Q: What chemical problem does this site pose for a nanobody?

A: The target, a zeta toxin family protein from Bacillales (possibly one domain of it), presents greasy side chains interspersed with glutamates and lysines. A binder has to cover nonpolar surface without stranding charges away from water. Nothing here is measured: all structures and binding effects are computed.

Q: These are the starting sequences, numbered sequentially rather than by an antibody scheme.

Target: MNFIPTAVQYQKQSEYVQERKVLHSLIIDRNTINRVSKTPASAVLTAGGSGSGKSFFVNEFFLNSTEENYVLIDSDNIKEELPEYVEAVKNKNLDAADIVHKESGHIADSLLQFCISNSYSFIYDGTMSNYEKYDTLITNLKKSQFNISALYVDIDVDVALGRALTRAQVTGRAVPEHVIKETNLMSAKTFHKLFSRFDEAILFNNSKTIGSKDSMSPFAIKEHRKIKPVNFEEYQLFLQKVNS

Starting nanobody: QVQLVESGGGVVQTGDSLMLSCTVSGHNFSKYDLGWFRQTPRKQREFVAAIASVLGYRIYGNSVKGRFTVSRDNAKNMVYLRMNSLKPEDTAVYFCAVNVDGAGNLMKPESYNYWGQGTQVTVSS

Co-folded model of the target and the binder:
Amino acid sequence: MNFIPTAVQYQKQSEYVQERKVLHSLIIDRNTINRVSKTPASAVLTAGGSGSGKSFFVNEFFLNSTEENYVLIDSDNIKEELPEYVEAVKNKNLDAADIVHKESGHIADSLLQFCISNSYSFIYDGTMSNYEKYDTLITNLKKSQFNISALYVDIDVDVALGRALTRAQVTGRAVPEHVIKETNLMSAKTFHKLFSRFDEAILFNNSKTIGSKDSMSPFAIKEHRKIKPVNFEEYQLFLQKVNS
Amino acid sequence: QVQLVESGGGVVQTGDSLMLSCTVSGHNFSKYDLGWFRQTPRKQREFVAAIASVLGYRIYGNSVKGRFTVSRDNAKNMVYLRMNSLKPEDTAVYFCAVNVDGAGNLMKPESYNYWGQGTQVTVSS
């Protein structure tokens, strides 16, 4: 580690210093400007492993859903609001994301709690690989009377590995192969284990050639307790993964 | 039986905006998936846009992405297509369509059970 993370630099006794707390509040305010409390509010939980291309689907959904008035909770986007990240990127520092990673996660957690407390609709951008975290979150959302939806992006693990290798050749940073394999599987299994707890879900497959128009059509949709397969081959591949 | 009636078509100039509306009969509108297609003479129907009941998920054809916006109003049983930055190539008869089952590829005409009669949009140079 060739740097001091901002989460270390700006905390005393496990508390952020006052000027940094003010910054966190400003970031939360910027991300919630013009949001309106709803009863019920809607929570959209994303799912998909490393290398799935989930970020493209999430951003497209967010940009196309302006009337739904969602707060997008994405710790990677929050990094761009931290001065040390902006400066590190300006200086072409390859550690830019790592310098602010922990703090951006803390801010994302605070933004999530702020949205829940105010009944603001949100998209929570994560892999859904951690069953206990998401089971607890869903319980809290139900207590706060949220409608709960999921957006899942499936990908063949070999396709994900190939895309990650190509990306590493461009960026110079590689996601370890075992992380891609593990999150690919755990995202699918966790999503499936929590399936009955979602009010709605939409499932995509991103294994086809980049730019294929078929990738934008879901392979399955869930409405309450019913699953409706759309692409039976892709749905069977998903079930095979889950049961593996 | 579901009936669909499009409105809002007309003649406009390149660069103009236009909004199409489609009224859909029935008490299950909120559960329908809704699509917009367009057709020129002697060509197959081209997918324009769709909006699903689940999550309000929206899909756009490549030729209209960034320029067109689809939306729905479940209280009024209406689906809309806002068309910005219109080009002569957008000249066509525009159809709204409904998928009552929620099962199928929203970009394919075969997935839609009921269709409107169409409204003409003409974009002058």
């Amino acid at each position: 580690m060739n740097f001091i993370p901002t989460a270390v630099q700006y905390q005393k006794q496990s508390e952020y210093v006052q000027e940094r707390k003010v910054l966190h509040s400003l970031i939360i305010d910027r991300n919630t400007i013009n949001r309106v409390s709803k009863t019920p509010a809607s929570a959209v939980l994303t799912a998909g492993g490393s290398g799935s291309g989930k970020s493209f689907f999430v951003n497209e959904f967010f940009l196309n859903s302006t009337e739904e008035n969602y707060v997008l909770i994405d710790s990677d986007n929050i990094k761009e609001e931290l001065p040390e990240y902006v400066e590190a990127v300006k200086n072409k520092n390859l550690d830019a994301a790592d310098i602010v990673h922990k703090e951006s996660g803390h801010i994302a957690d605070s933004l999530l709690q702020f949205c829940i407390s105010n009944s603001y609709s949100f998209i929570y951008d994560g892999t859904m690989s951690n069953y206990e975290k998401y089971d607890t979150l869903i319980t809290n959302l139900k207590k706060s009377q949220f409608n709960i939806s999921a957006l899942y992006v499936d990908i063949d693990v070999d396709v994900a590995l190939g895309r990650a290798l190509t990306r590493a050749q461009v960026t110079g940073r590689a996601v370890p192969e075992h992380v891609i394999k593990e999150t690919n599987l755990m995202s699918a299994k966790t999503f499936h284990k929590l399936f009955s707890r979602f009010d709605e879900a939409i499932l995509f497959n991103n294994s086809k050639t980049i730019g294929s128009k078929d990738s934008m059509s879901p392979f399955a949709i869930k409405e309450h307790r019913k699953i409706k397969p759309v692409n039976f081959e892709e749905y069977q591949l998903f079930l095979q993964k889950v049961n593996s | 039986q579901v009936q669909l009636v499009e409105s809002g078509g007309g003649v406009v100039q390149t660069g103009d905006s236009l909004m199409l509306s489609c009224t859909v009969s029935g008490h299950n509108f909120s559960k329908y998936d809704l699509g917009w297609f367009r057709q020129t003479p002697r060509k197959q129907r081209e997918f324009v846009a769709a909006i699903a009941s689940v999550l309000g998920y929206r899909i756009y054809g490549n030729s209209v992405k960034g320029r067109f916006t689809v939306s729905r109003d479940n209280a009024k049983n209406m689906v809309y297509l806002r068309m910005n930055s219109l080009k002569p190539e957008d000249t066509a008869v525009y159809f709204c369509a409904v998928n009552v089952d929620g099962a199928g590829n929203l970009m394919k005409p075969e997935s839609y059970n009921y269709w409107g009669q169409g409204t003409q949009v003409t974009v002058s140079s």

The first mutant changes the binder's Ala103 to Ser and Gly104 to Ser. Is that positive, negative or null for affinity?

A: Negative, the prediction says. Both CDR3 residues only graze the target near Val230, and the serines find no hydrogen-bond partner there. The binder also loses its Lys65 salt bridge to target Glu60, and its Tyr57 trades target Phe204 and Met216 for Phe61. Neither substitution can be blamed alone.

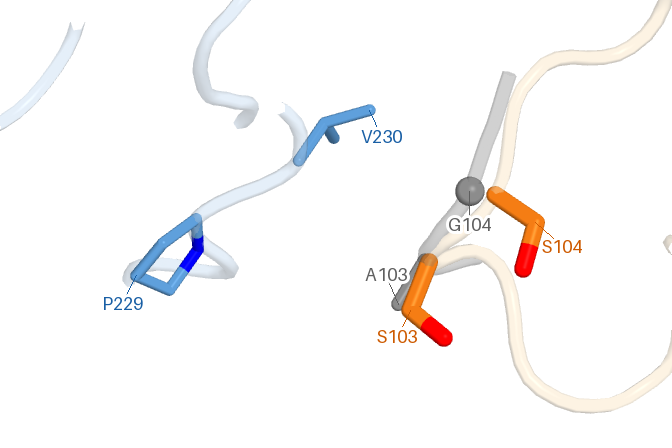
Ala103 to Ser and Gly104 to Ser near target Pro229 and Val230, with old side chains gray, new ones orange and target residues blue. Here and below, any dashes link polar atoms that lie close in one sampled model; the text follows the consensus of the predictions, so the two can differ.

Q: Do Leu55 to Lys and Tyr57 to Lys together reduce affinity?

A: Yes, the predicted drop is large, and no reliable binding arrangement emerges. In the starting design, these CDR2 residues cover a largely nonpolar patch: Leu55 touches target Val44, Phe61, Ser149 and Ile202, while Tyr57 touches Ile202 and Phe204. Burying charges there is probably costly.

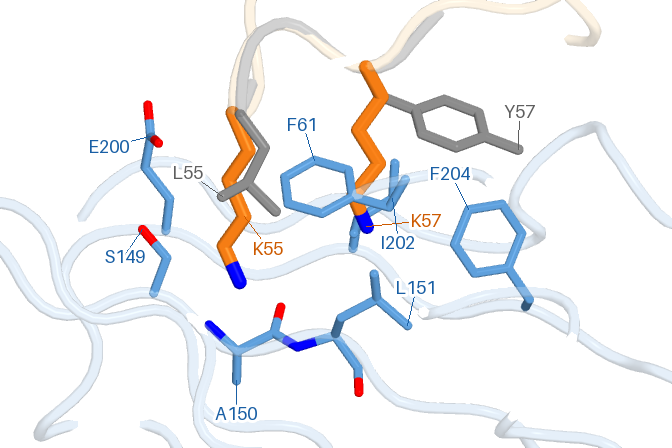
Leu55 to Lys and Tyr57 to Lys, overlaid on the earlier pose near target Phe61, Ile202 and Phe204.

Q: Does Met107 to Gln hurt or help binding?

A: It is predicted to hurt. This CDR3 methionine rests against target Lys213, whereas the more polar glutamine only skims Lys213 and Met216. The binder's Tyr57 also loses its hydrogen bond to the target's Met216 backbone.

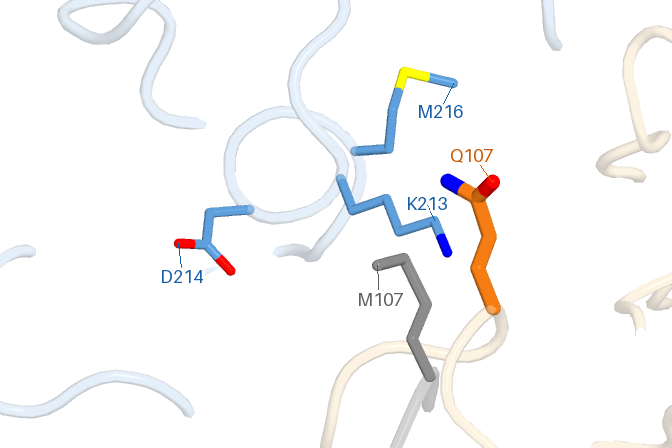
Met107 to Gln beside target Lys213, Asp214 and Met216.

Q: How would you rate Asp101 to Arg?

A: Negative for affinity, most likely. The aspartate, in CDR3, makes a backbone hydrogen bond with target Lys228, which the arginine hardly reaches. Over in CDR2, Tyr57 and Arg58 lose hydrogen bonds to the target's backbone, so the cost may be spread across the interface.

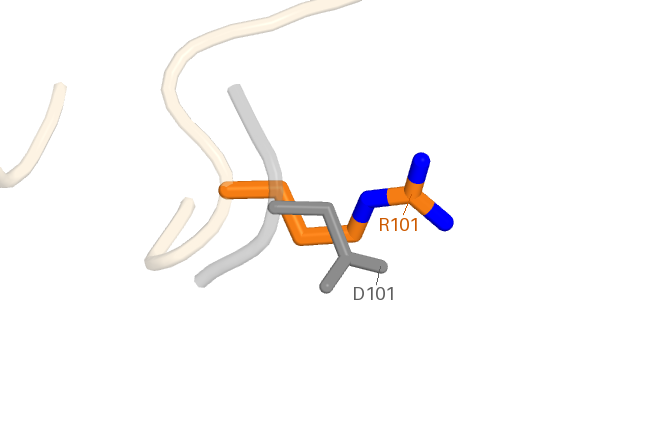
Asp101 to Arg, with no target residue close enough to draw.

Q: Does Met107 to Pro weaken binding?

A: No, predicted affinity stays about level. Proline gives up target Lys213 and leans on Ser217 instead, apparently an even trade. The starting design remains the current lead.

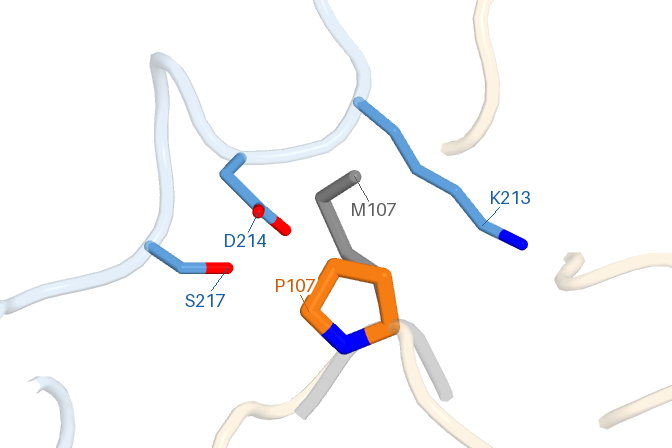
Met107 to Pro near target Lys213, Asp214 and Ser217.

Q: Do Gly56 to Arg and Met107 to Arg together hurt or help?

A: They help, according to the prediction. Gly56 in CDR2 has no stable contact, but Arg56 lies against Glu68 on a target helix and forms a salt bridge with it. Arg107 swaps contact with target Lys213 for a hydrogen bond to Ser217. The charge pairing is a plausible explanation, though neither substitution is tested alone. Both carry forward in the current lead.

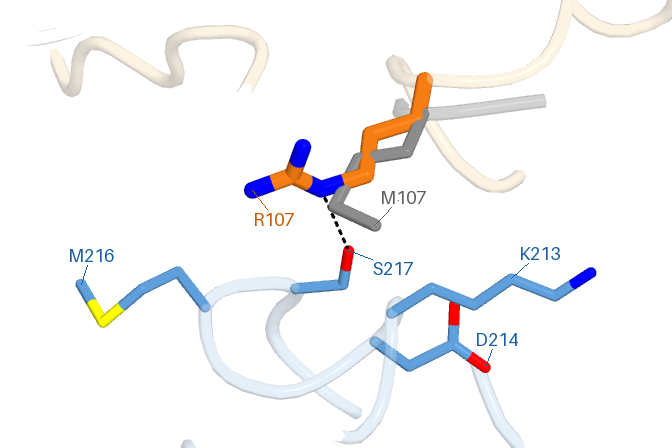
Met107 to Arg among target Lys213, Asp214, Met216 and Ser217.

Q: Is Ile59 to Tyr positive, negative or null?

A: Positive, most likely. The isoleucine in CDR2 just brushes target Met216, while tyrosine reaches Pro218 in a target loop. Aromatic rings sit well against proline, which may outweigh the binder's Tyr57 losing hold of target Met216. The binder's Leu55 also regains contact with target Val44. Tyr59 joins the current lead.

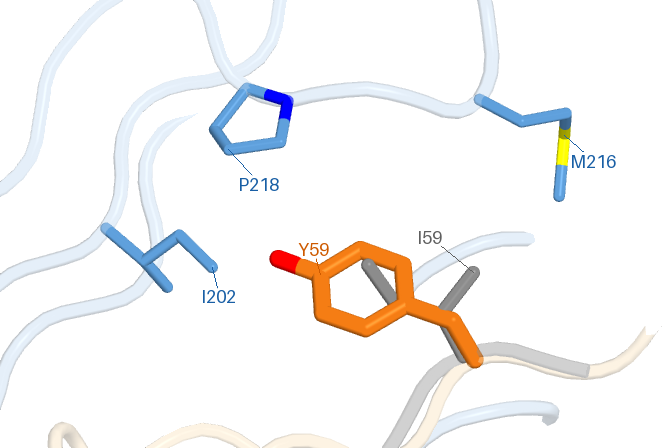
Ile59 to Tyr near target Ile202, Met216 and Pro218.

Q: Does Val54 to Phe lower affinity?

A: Yes, sharply in the prediction, which cannot place the binder with any certainty. This CDR2 valine nestles against Glu200, Ile221 and Glu223 on the target's strands. A phenyl ring is probably too big for that space.

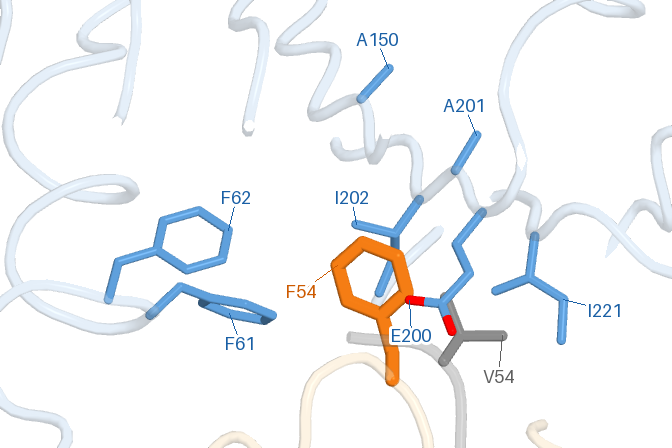
Val54 to Phe with target residues including Glu200, Ile202 and Ile221.

Q: Say whether Tyr57 to Arg hurts or helps.

A: It is predicted to hurt badly, leaving no trustworthy complex. In the current lead, the tyrosine lies against target Phe61, Ile202 and Phe204. As with the earlier lysine, a charged chain seems a poor replacement for a ring in such oily surroundings.

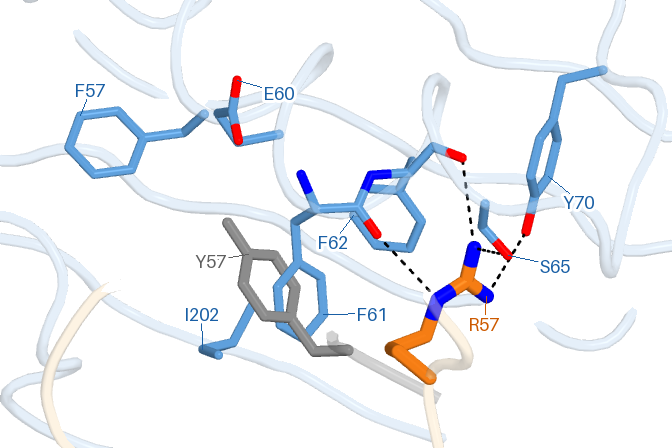
Tyr57 to Arg with target residues including Phe57, Phe61 and Ile202.

Q: Rate Leu55 to Met combined with Gly102 to Lys.

A: Negative for predicted affinity. Methionine keeps the backbone hydrogen bond to target Glu200, but leaves Val44 and Phe61 for Phe62, Glu200 and Ala201. In CDR3, Lys102 forms a salt bridge with target Glu223, where glycine made little contact. Perhaps branched leucine fits the patch better, but the two effects cannot be separated.

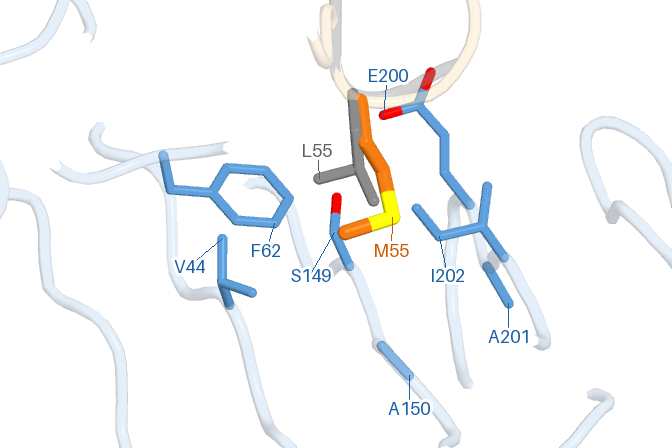
Leu55 to Met with target residues including Val44, Phe62 and Ile202.

Q: Does Arg107 to Tyr reduce affinity?

A: Yes, in the model it does. In the current lead, Arg107 only skims target Lys213, Met216 and Ser217. Tyrosine settles against Lys213, but the binder shifts: its Val54 leaves target Glu200 and Glu223, and its Leu55 leaves Val44. The local gain may come at the expense of CDR2's fit.

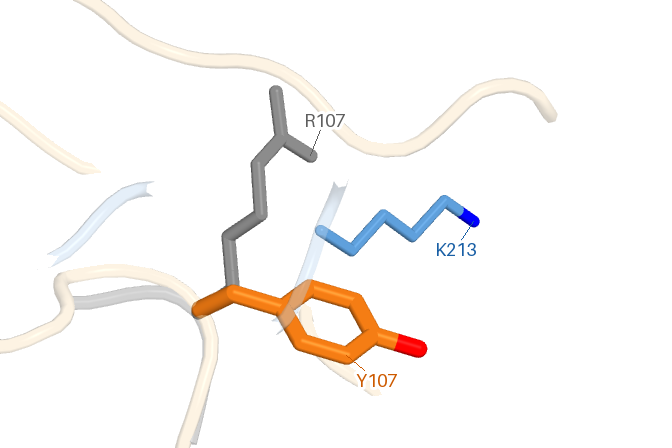
Arg107 to Tyr beside target Lys213, with the old binder overlaid on the new pose.

Q: Do Val54 to Ile and Gly104 to Tyr together hurt or help?

A: They are expected to hurt severely, and no dependable binding geometry appears. Isoleucine adds bulk where valine meets target Ile221, and tyrosine puts a large ring where glycine grazes target Val230. Crowding at either position could be responsible.

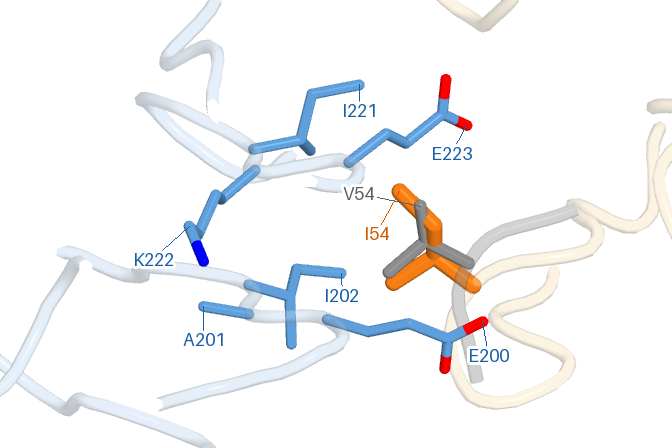
Val54 to Ile with target residues including Glu200, Ile221 and Glu223.

Q: Where does Leu55 to His fall: positive, negative or null?

A: Strongly negative, most likely, with the bound arrangement left unresolved. Leucine fills the space among target Val44, Phe61 and Ile202, and a flat, polar imidazole presumably matches neither its shape nor its chemistry.

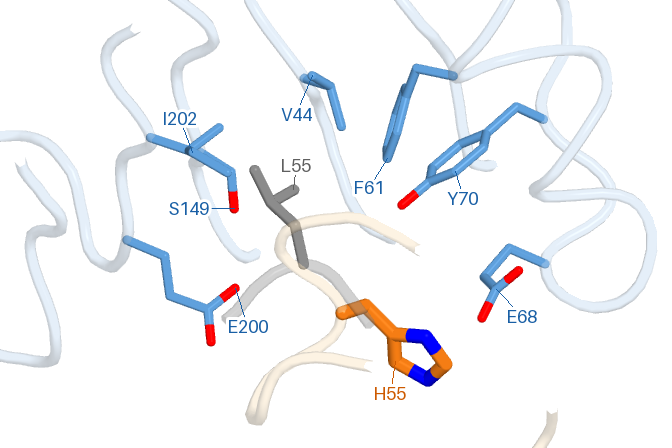
Leu55 to His, overlaid on the earlier pose near target Val44, Phe61 and Ile202.

Q: Does Arg58 to Lys cost any affinity?

A: No, the prediction is about the same. At this CDR2 position, lysine preserves the contact with target Asn64, the hydrogen bond to its backbone and the salt bridge to Glu67. Only the bridge to Glu68 goes, so either positive side chain seems to serve. The current lead keeps arginine.

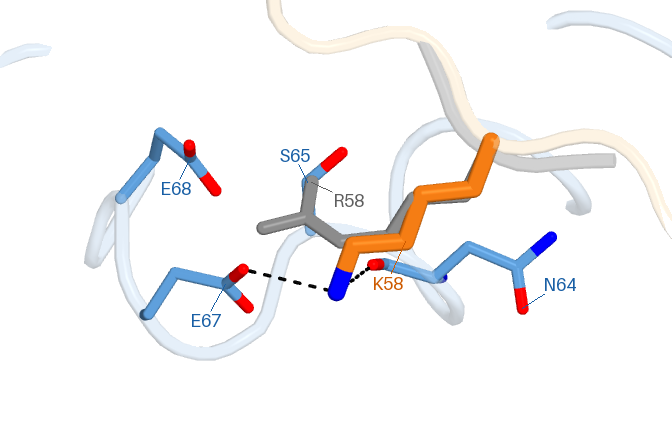
Arg58 to Lys beside target Asn64, Ser65, Glu67 and Glu68.

Q: Does Asp101 to Arg hurt or help when made in the current lead?

A: Here it is predicted to help, and it is kept. The backbone hydrogen bond to target Lys228 survives this time, and the binder's Ala103 now rests against that lysine too. The arginine side chain has no evident partner, so the contacts do not fully explain the reversal. Its effect appears to depend on the surrounding substitutions.

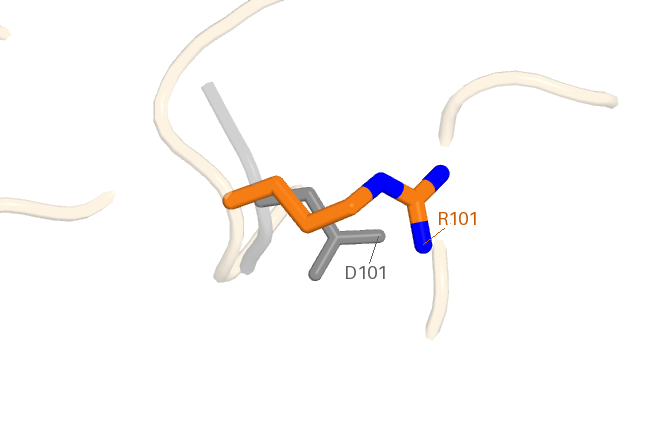
Asp101 to Arg in the current lead, with no target residue near enough to show.

Q: Which design comes out best overall?

A: That last mutant, which combines Gly56 to Arg, Ile59 to Tyr, Asp101 to Arg and Met107 to Arg. It is predicted to bind far better than the start, with a confidently modelled interface.

Final nanobody: QVQLVESGGGVVQTGDSLMLSCTVSGHNFSKYDLGWFRQTPRKQREFVAAIASVLRYRYYGNSVKGRFTVSRDNAKNMVYLRMNSLKPEDTAVYFCAVNVRGAGNLRKPESYNYWGQGTQVTVSS

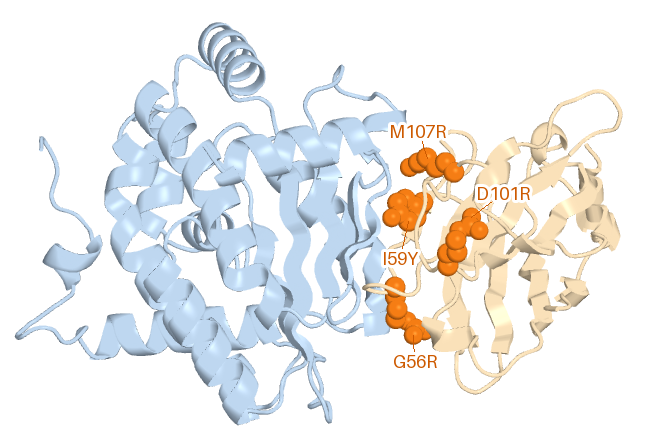
The whole final complex, with the target pale blue, the binder pale orange and side chains that differ from the start as orange spheres.

Q: What does this target want from a binder?

A: The predictions favor an interface carried by CDR2: a compact valine at 54, leucine at 55 and an aromatic ring at 57, covering the target's nonpolar surface around Phe61, Ile202, Phe204 and Ile221. Beside that core, they favor positive side chains at binder positions 56 and 58, facing target Glu67 and Glu68, and tyrosine at 59 against target Pro218.

CDR3 contributes lighter contacts with target Ser217 and Lys228. The best design keeps the small Ala103 and Gly104, and has arginines at 107 and 101, the latter favored only alongside the other substitutions. The predictions argue against extra bulk at 54, charged or polar replacements at 55 and 57, and new contacts that come with CDR2 slipping out of place.